Side-chain replacements in an antibody Fv against a cupredoxin-like protein

The binder covered a patch of strands and loops, rich in glutamate and dotted with nonpolar side chains, on a cupredoxin-like protein from Gammaproteobacteria. All structures and binding outcomes were computed, and none was tested experimentally.

Target sequence: MSTRMIRIFAFAAACVAVAAQADELPAYKLTVTDAGFEPSTLEVTAGQRFRLDVTNASKAPIEFESKPLKKEKIIAAGASTTLEFQALKPGGYKFVNEFRETEKAGQGEIVAH

Starting Fv: VH: QVQLQQSGPGLVKPSGTLSLTCAVSGASLADEYYWSWVRQSPGRGLEWIGGILSSGSPYYSPSLKSRVTMSVDQPKNQFSLHLTSVTAADTAVYYCARLRSREGYWGQGTLVTVSS VL: DIQLTQSPSSLSVSVGDRVTITCRASQAINKNLAWYQQKPGKAPKLLLYAASNLQSGVPSRFSGSGSGTDFTLTISSLQPEDFATYYCQHGDVYVFFGGGTKVEIK

Predicted structure:
């Protein structure tokens, strides 16, 4: 994605909208393995909307669930999904793999600063 | 307000294949959910047969694994059960259900009788 | 493989009685246990999830307790509409049911 046609010619015609060519929401990665969430503590910027790219690299289905963030998503083994979140106040926001919520490996936290 | 509507024949000959379909309304199978089949024979308890993700990945009860197949038809918003080589022991009321987390959505039940 | 053993298998009780039903898991399952009520000719109905949480619309006379292997469903004062069979259920990917407890009005 590069703004090339916008210059002087685009001021009247094919202007590349700055918003359309701007950076997307900040993206964070979360990987699930048989050992658990990687990372188990995910640090995000408070006050800013973000997305979370969750990859299930384990051999079983998982269910990402966070009650404080009101997110719940089943992810098949080997699949990935993207979750979008509203801006968070500073603090800790727990999440689990509901298929393993009784295990340490099934637990994690988003910390907003 | 998820609703599950079952269809399929209620009579199957011994050695035949039991086939049931569950139509889903109030939720889309384009989204991942975990769908189950459960049966209940007269005078016996509930027995989970298996489950399948909306994406088509199945998980079967070990006791039935060799005879059971499940599938998802996302365009029709349906999922299905096939149980092969049936005997009188497979006579039961069959339910489709969505049981994950706080979910308790069940189909209406289908009595399937295996009789010669 | 997890087995759920319910007791008693049946009981005869009077309206107003306190009813206690137990479910024992063959290995620890934390609080991952649900209770279902089934009336004749109908599909099972979820009463409680995560051992102790009431499903929406379930009367407060129903309560649940337990963690690990031992779980209890209690009906504090039995009503005529509580005549049913009750099942405990555990499951994540694989699902297990208890054998059921038939509650009959004496």
């Amino acid at each position: 994605m590069s703004t090339r046609m916008i210059r002087i010619f685009a001021f009247a015609a094919a202007c590349v909208a700055v918003a359309a060519q701007a950076d997307e929401l900040p993206a964070y990665k979360l990987t699930v393995t048989d050992a658990g969430f990687e990372p188990s503590t995910l640090e995000v910027t408070a006050g800013q909307r973000f997305r979370l790219d969750v990859t299930n690299a384990s051999k079983a289905p998982i269910e990402f669930e966070s009650k404080p963030l009101k997110k719940e998503k089943i992810i098949a083994a080997g699949a990935s999904t993207t979750l979008e979140f509203q801006a968070l106040k500073p603090g800790g926001y727990k999440f689990v793999n509901e298929f393993r919520e009784t295990e340490k490996a099934g637990q994690g936290e988003i910390v907003a600063h | 307000q998820v609703q599950l509507q079952q269809s399929g024949p209620g009579l199957v000959k011994p050695s035949g294949t039991l086939s049931l379909t569950c139509a889903v309304s109030g939720a889309s199978l384009a989204d991942e959910y975990y769908w189950s089949w459960v049966r209940q024979s007269p005078g016996r308890g509930l027995e989970w047969i298996g489950g399948i993700l909306s994406s088509g990945s199945p998980y079967y009860s070990p006791s039935l694994k060799s005879r059971v197949t499940m599938s998802v038809d996302q365009p029709k918003n349906q999922f299905s059960l096939h149980l092969t080589s049936v005997t009188a022991a497979d006579t039961a009321v069959y339910y489709c259900a969505r049981l994950r987390s706080r979910e308790g959505y069940w189909g209406q039940g289908t009595l399937v009788t295996v009789s010669s | 493989d997890i087995q759920l053993t319910q007791s008693p298998s049946s009981l005869s009780v009077s309206v107003g009685d306190r009813v206690t039903i137990t479910c024992r898991a063959s290995q620890a399952i934390n609080k991952n246990l649900a209770w279902y009520q089934q009336k004749p000719g109908k599909a099972p109905k979820l009463l409680l999830y995560a051992a102790s949480n009431l499903q929406s619309g379930v009367p407060s006379r129903f309560s649940g307790s337990g963690s690990g292997t031992d779980f209890t469903l209690t009906i504090s004062s039995l009503q005529p509409e509580d005549f049913a069979t009750y099942y405990c259920q555990h499951g994540d990917v694989y699902v297990f049911f208890g054998g059921g407890t038939k509650v009959e009005i004496k």

Numbering is sequential along each chain. H: and L: mark the binder's heavy and light chains, and unprefixed residues belong to the target. Each variant was compared with the parent, the best design up to that point.

L:N32S in CDR-L1 with L:D92G in CDR-L3 had a large predicted advantage over the starting design and became the parent. L:N32 had lacked a steady contact, whereas the serine formed a backbone hydrogen bond to T102. Position L:92 lost most of its packing on F99, but H:Y34 now packed there and H:L53 reached P61. Removing a carboxylate near this acidic surface may have helped, although the replacements were not separated.

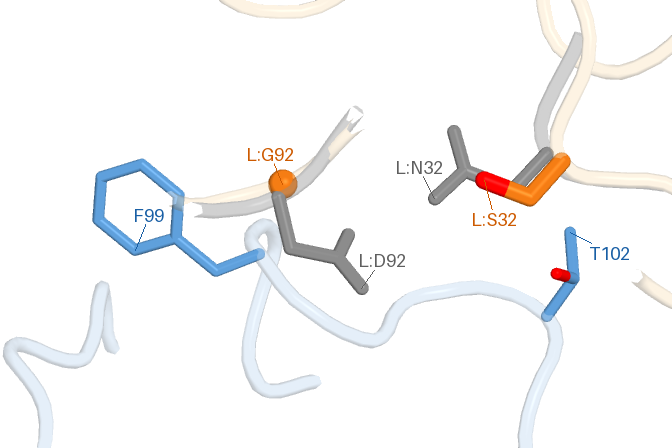
L:N32S and L:D92G near F99 and T102, with the old binder laid onto the new pose, old side chains gray, new ones orange and target residues blue. In every panel, a dashed line is a polar contact in that particular model; some don't hold up in repeat predictions, and the text doesn't count them.

H:Y33Q in CDR-H1 was positive for computed binding and was carried forward. Both side chains only grazed I74, so the contacts did not explain the gain.

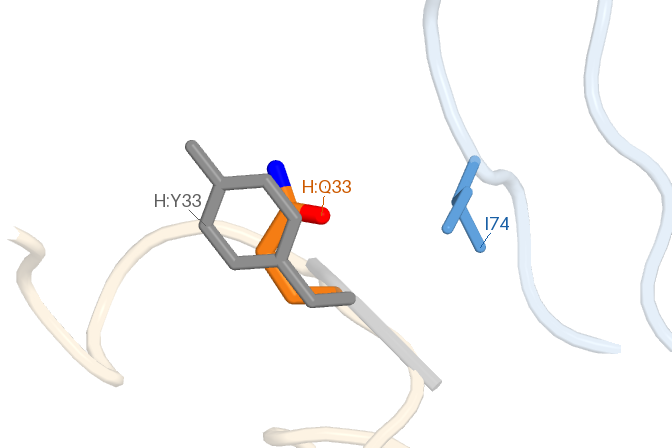
H:Y33Q beside I74.

H:R100V in CDR-H3 was a predicted downgrade. The arginine had formed salt bridges with E63 and E98 and a hydrogen bond to the E98 backbone. Valine kept only the packing on F99, suggesting that this position needed a long, positive side chain to engage the glutamates.

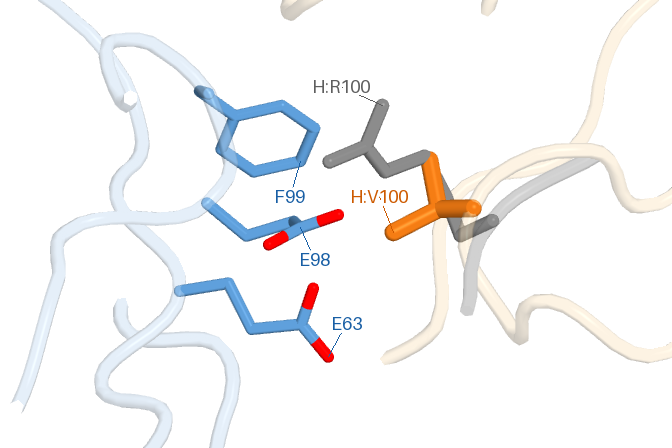
H:R100V with E63, E98 and F99.

H:R100K, H:E103D and H:G104L in CDR-H3, together with L:G91Y in CDR-L3, held the advantage in predicted binding, and all were retained. The lysine preserved the charge but exchanged the arginine's contacts for a salt bridge with E72. Tyrosine donated a hydrogen bond to E101 where glycine had made no steady contact, and L:K31 and L:S32 gained contacts with T102. Positions H:103 and H:104 had no stable partner before or after. No one replacement could be credited.

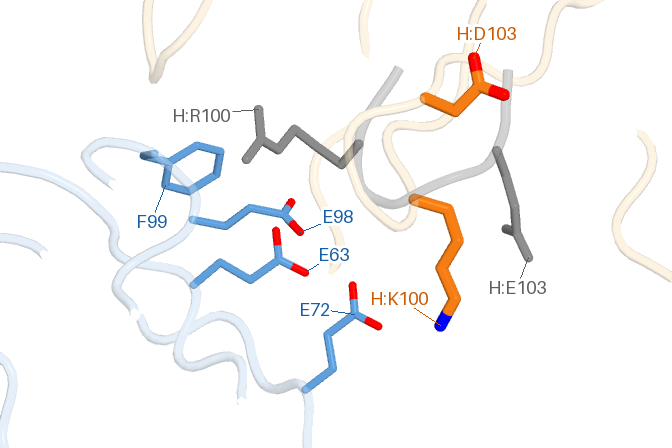
H:R100K and H:E103D with E63, E72, E98 and F99.

The computed outcome of H:S55Y in CDR-H2, L:Y49F in the framework and L:G92S was strongly negative. Lacking the hydroxyl, L:F49 lost the hydrogen bond to K67 and only brushed E101. Position H:55 lost its marginal contact with A76, while L:92 remained at the edge of F99. The missing hydroxyl was a plausible but unisolated cause.

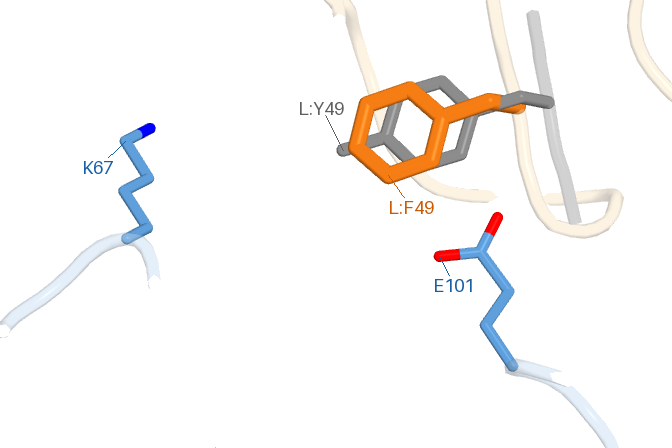
L:Y49F with K67 and E101.

H:L53T in CDR-H2 with L:Y91K amounted to a large downgrade in modelled binding. Leucine had packed on P61 and A76, but the shorter, more polar threonine merely skimmed I74. The lysine lost the hydrogen bond to E101 and formed no salt bridge in its place, so each replacement removed an established contact.

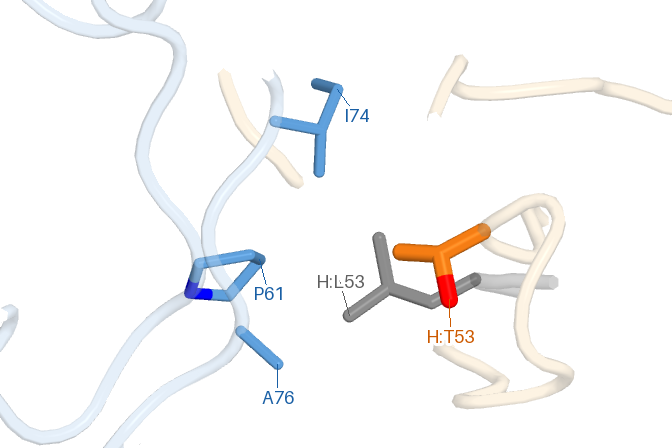
H:L53T with P61, I74 and A76.

Against H:Q33Y, L:Y49L, L:Y91F and L:V93Y, the parent kept a large predicted advantage. The variant could not be placed reliably on the target, so its contacts were unknown. It reversed the earlier H:33 replacement, removed the hydroxyls that had bonded to K67 and E101, and enlarged the CDR-L3 valine that had packed on P61 and F99. Any of these could have contributed.

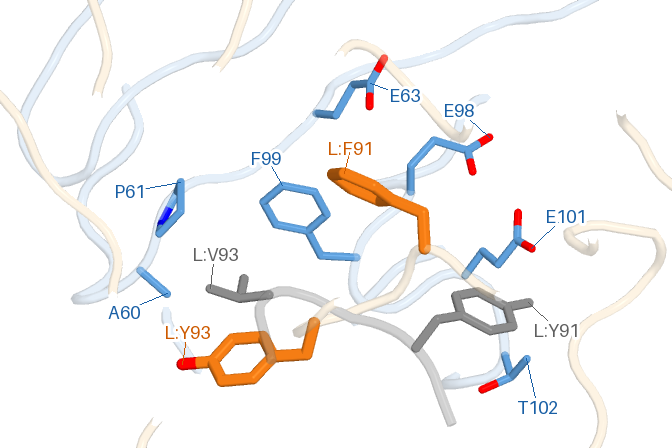
L:V93Y and L:Y91F with A60, P61, E63, E98, F99, E101 and T102.

H:R102I in CDR-H3 with L:Y49L was negative for computed binding. The arginine had formed salt bridges with E65, E98 and E101, despite lying near the like-charged K67. Isoleucine made only glancing contact with E65 and K67, and L:L49 lost the hydrogen bond to K67. Relieving the repulsion apparently did not offset these polar losses.

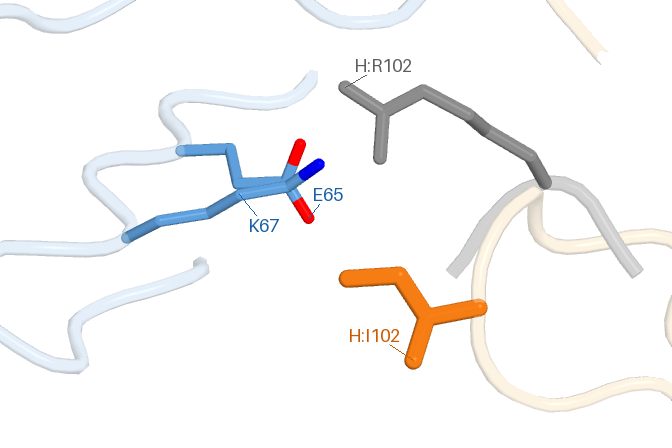
H:R102I with E65 and K67, the old binder laid onto the new pose.

H:K100R with L:Y91R was a predicted downgrade. The H:100 salt bridge moved from E72 to E63, while L:R91 gave up the hydrogen bond to E101 and sat loosely against E98 and F99. Added positive charge was thus not enough, even on an acidic surface.

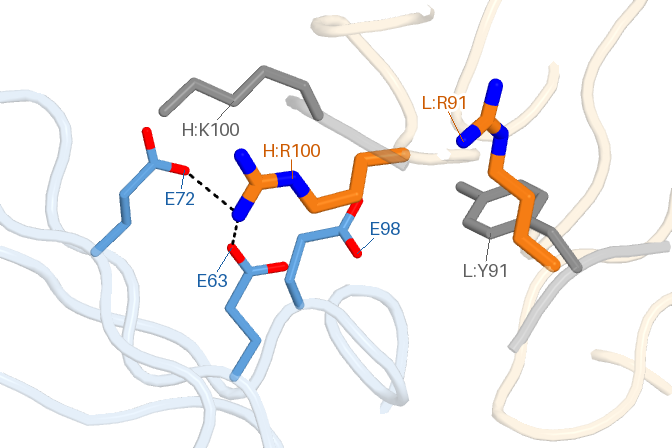
H:K100R and L:Y91R with E63, E72 and E98, the old binder laid onto the new pose.

H:L53W, H:L99A, L:S32T and L:Y49S left the parent far ahead in predicted binding. No dependable pose emerged. In the parent, H:L53 had packed on P61 and A76, L:S32 had bonded to T102 and L:Y49 to K67, whereas H:L99 in CDR-H3 had no steady contact. Tryptophan may have crowded the leucine's site, and serine was probably too short to reach K67.

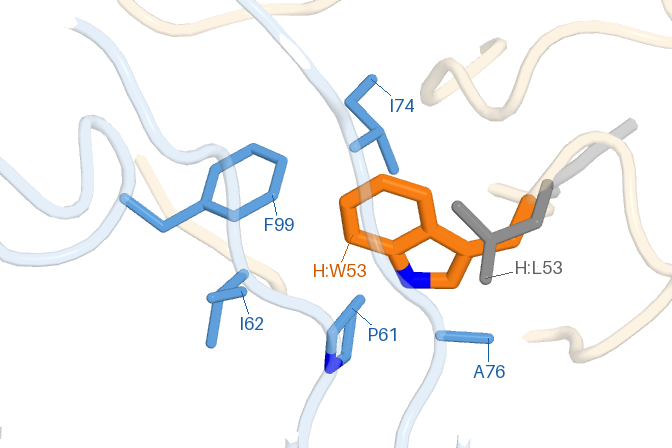
H:L53W with P61, I62, I74, A76 and F99, the variant laid onto the parent's pose.

H:Y59D in CDR-H2, with L:Y91R and L:G92I, gave a strongly negative computed outcome. Aspartate lost most of the tyrosine's packing on P61. L:R91 traded the hydrogen bond to E101 for a salt bridge with E98, and L:I92, like glycine, scarcely met F99. H:Y34 also stopped packing on F99. The new ion pair appeared not to compensate for the lost aromatic packing.

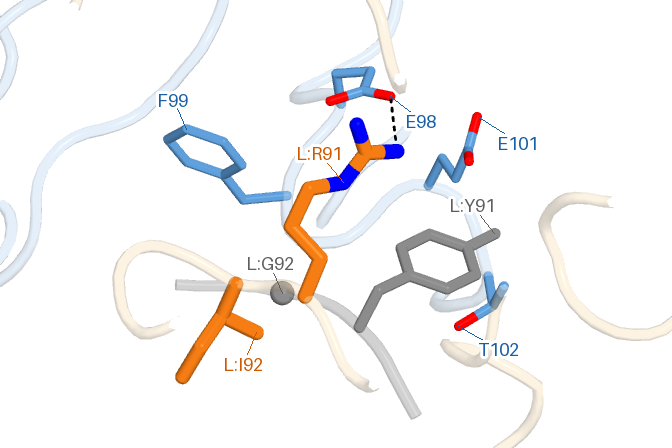
L:Y91R and L:G92I with E98, F99, E101 and T102.

H:Y59W alone was a large downgrade in modelled binding. Tryptophan kept the packing on P61 and extended it to A60, so lost contacts did not explain the result. The larger ring may have fitted less well against this loop.

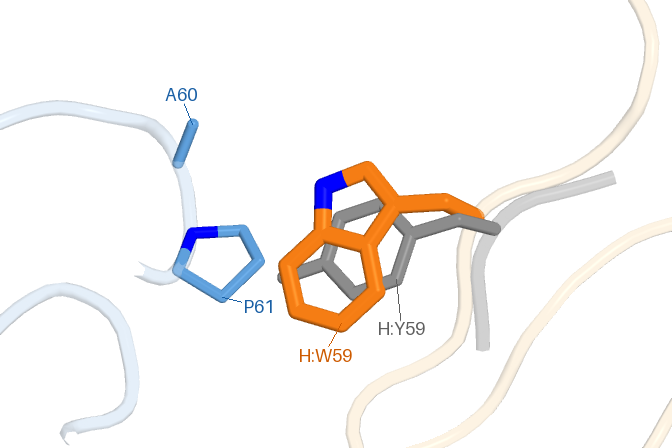
H:Y59W against A60 and P61.

H:L99S, H:R102S and L:S32Q tied with the parent in predicted binding and were not kept. H:S102 lost the arginine's salt bridges, and H:99 remained without a steady partner. The longer L:Q32, however, bonded to the backbone of F99, E101 and T102 and packed on the target's R100, while H:S101 gained contacts with E98 and E101. These gains may have balanced the loss, suggesting that H:R102 was replaceable.

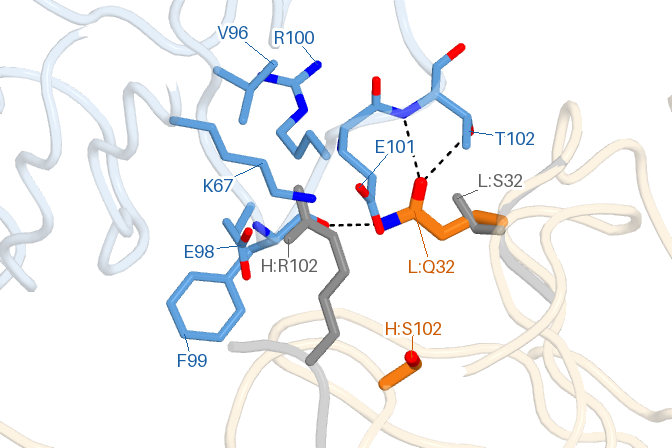
L:S32Q and H:R102S with the target's K67, V96, E98, F99, R100, E101 and T102.

H:D31E in CDR-H1, H:S101I in CDR-H3 and L:A50P in CDR-L2 were positive for computed binding and formed the new parent. Isoleucine packed on E98 and proline on T102, where their smaller predecessors had made only faint contact. Position H:31 stayed without a steady partner. H:K100 gained salt bridges with E65 and E98, and L:Y49 packed on E101. The salt bridge from H:R102 to E65 was lost, as were the hydrogen bonds from L:S32 to T102 and L:Y91 to E101. Closer packing plausibly outweighed these losses.

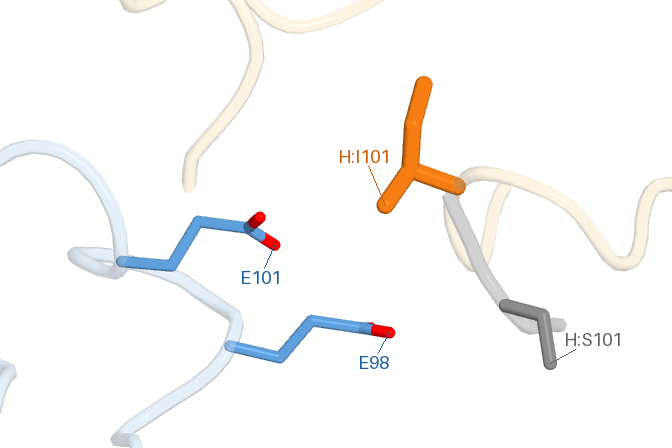
H:S101I with E98 and E101, the old binder laid onto the new pose.

H:Y59F, L:N30L, L:Y91H and L:V93P together were a predicted downgrade. Phenylalanine still packed on P61, and histidine kept the hydrogen bond to E98 and packing on F99 that L:Y91 now made. Leucine in CDR-L1 packed more fully on T102 and E103, proline added A60 to the valine's contacts, and L:S32 and L:Y49 gained hydrogen bonds. However, H:K100 and H:I101 both lost contact with E98, which may have accounted for the decline.

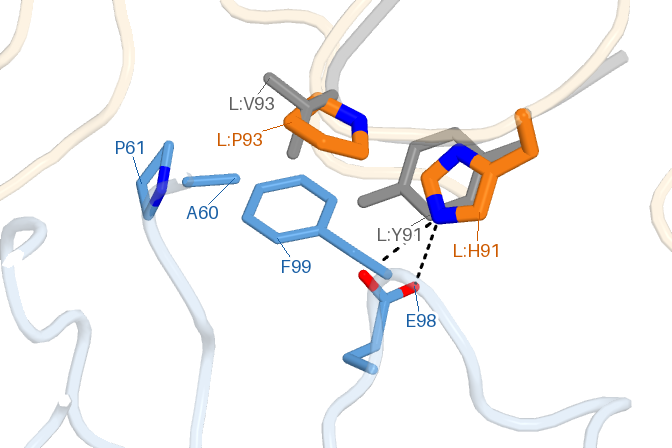
L:V93P and L:Y91H with A60, P61, E98 and F99.

L:N30R against the parent was a tie in predicted binding, and the parent was kept. Asparagine had grazed T102 and E103, whereas arginine packed on E103 without forming a salt bridge. H:R102 gained one with E98, with no evident net benefit.

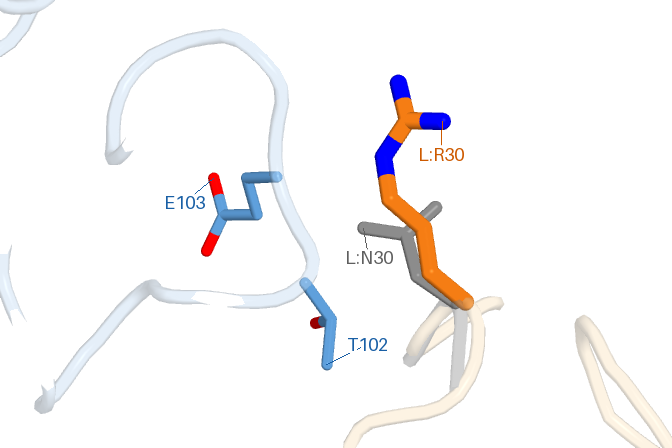
L:N30R beside T102 and E103.

The best design was therefore the variant that introduced H:D31E, H:S101I and L:A50P, which also carried H:Y33Q, H:R100K, H:E103D, H:G104L, L:N32S, L:G91Y and L:D92G. Its interface was modelled with confidence, and its predicted binding far exceeded that of the start.

Final Fv: VH: QVQLQQSGPGLVKPSGTLSLTCAVSGASLAEEQYWSWVRQSPGRGLEWIGGILSSGSPYYSPSLKSRVTMSVDQPKNQFSLHLTSVTAADTAVYYCARLKIRDLYWGQGTLVTVSS VL: DIQLTQSPSSLSVSVGDRVTITCRASQAINKSLAWYQQKPGKAPKLLLYPASNLQSGVPSRFSGSGSGTDFTLTISSLQPEDFATYYCQHYGVYVFFGGGTKVEIK

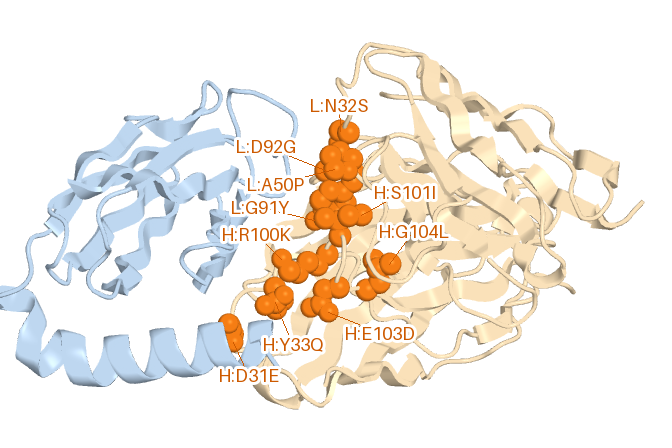
The final complex, with the target pale blue, the binder pale orange and side chains that differ from the start shown as orange spheres.

The predictions favored a long, positive side chain at H:100, where lysine finally paired with E63, E65, E72 and E98, supported by H:R102 against E101. They favored nonpolar packing around P61, A76 and F99, supplied by leucine at H:53, tyrosines at H:34 and H:59, and valine at L:93. Along the loop from E98 to T102, the preferred design placed tyrosines at L:49 and L:91, isoleucine at H:101, and compact residues at L:32 and L:50, with glycine at L:92. The clearest replacements to avoid, each tested alone, were valine at H:100 and tryptophan at H:59. Every variant that replaced H:L53, L:Y49 or L:Y91, including those with a positive charge at L:91, was also predicted to bind worse, although always in combination with other changes.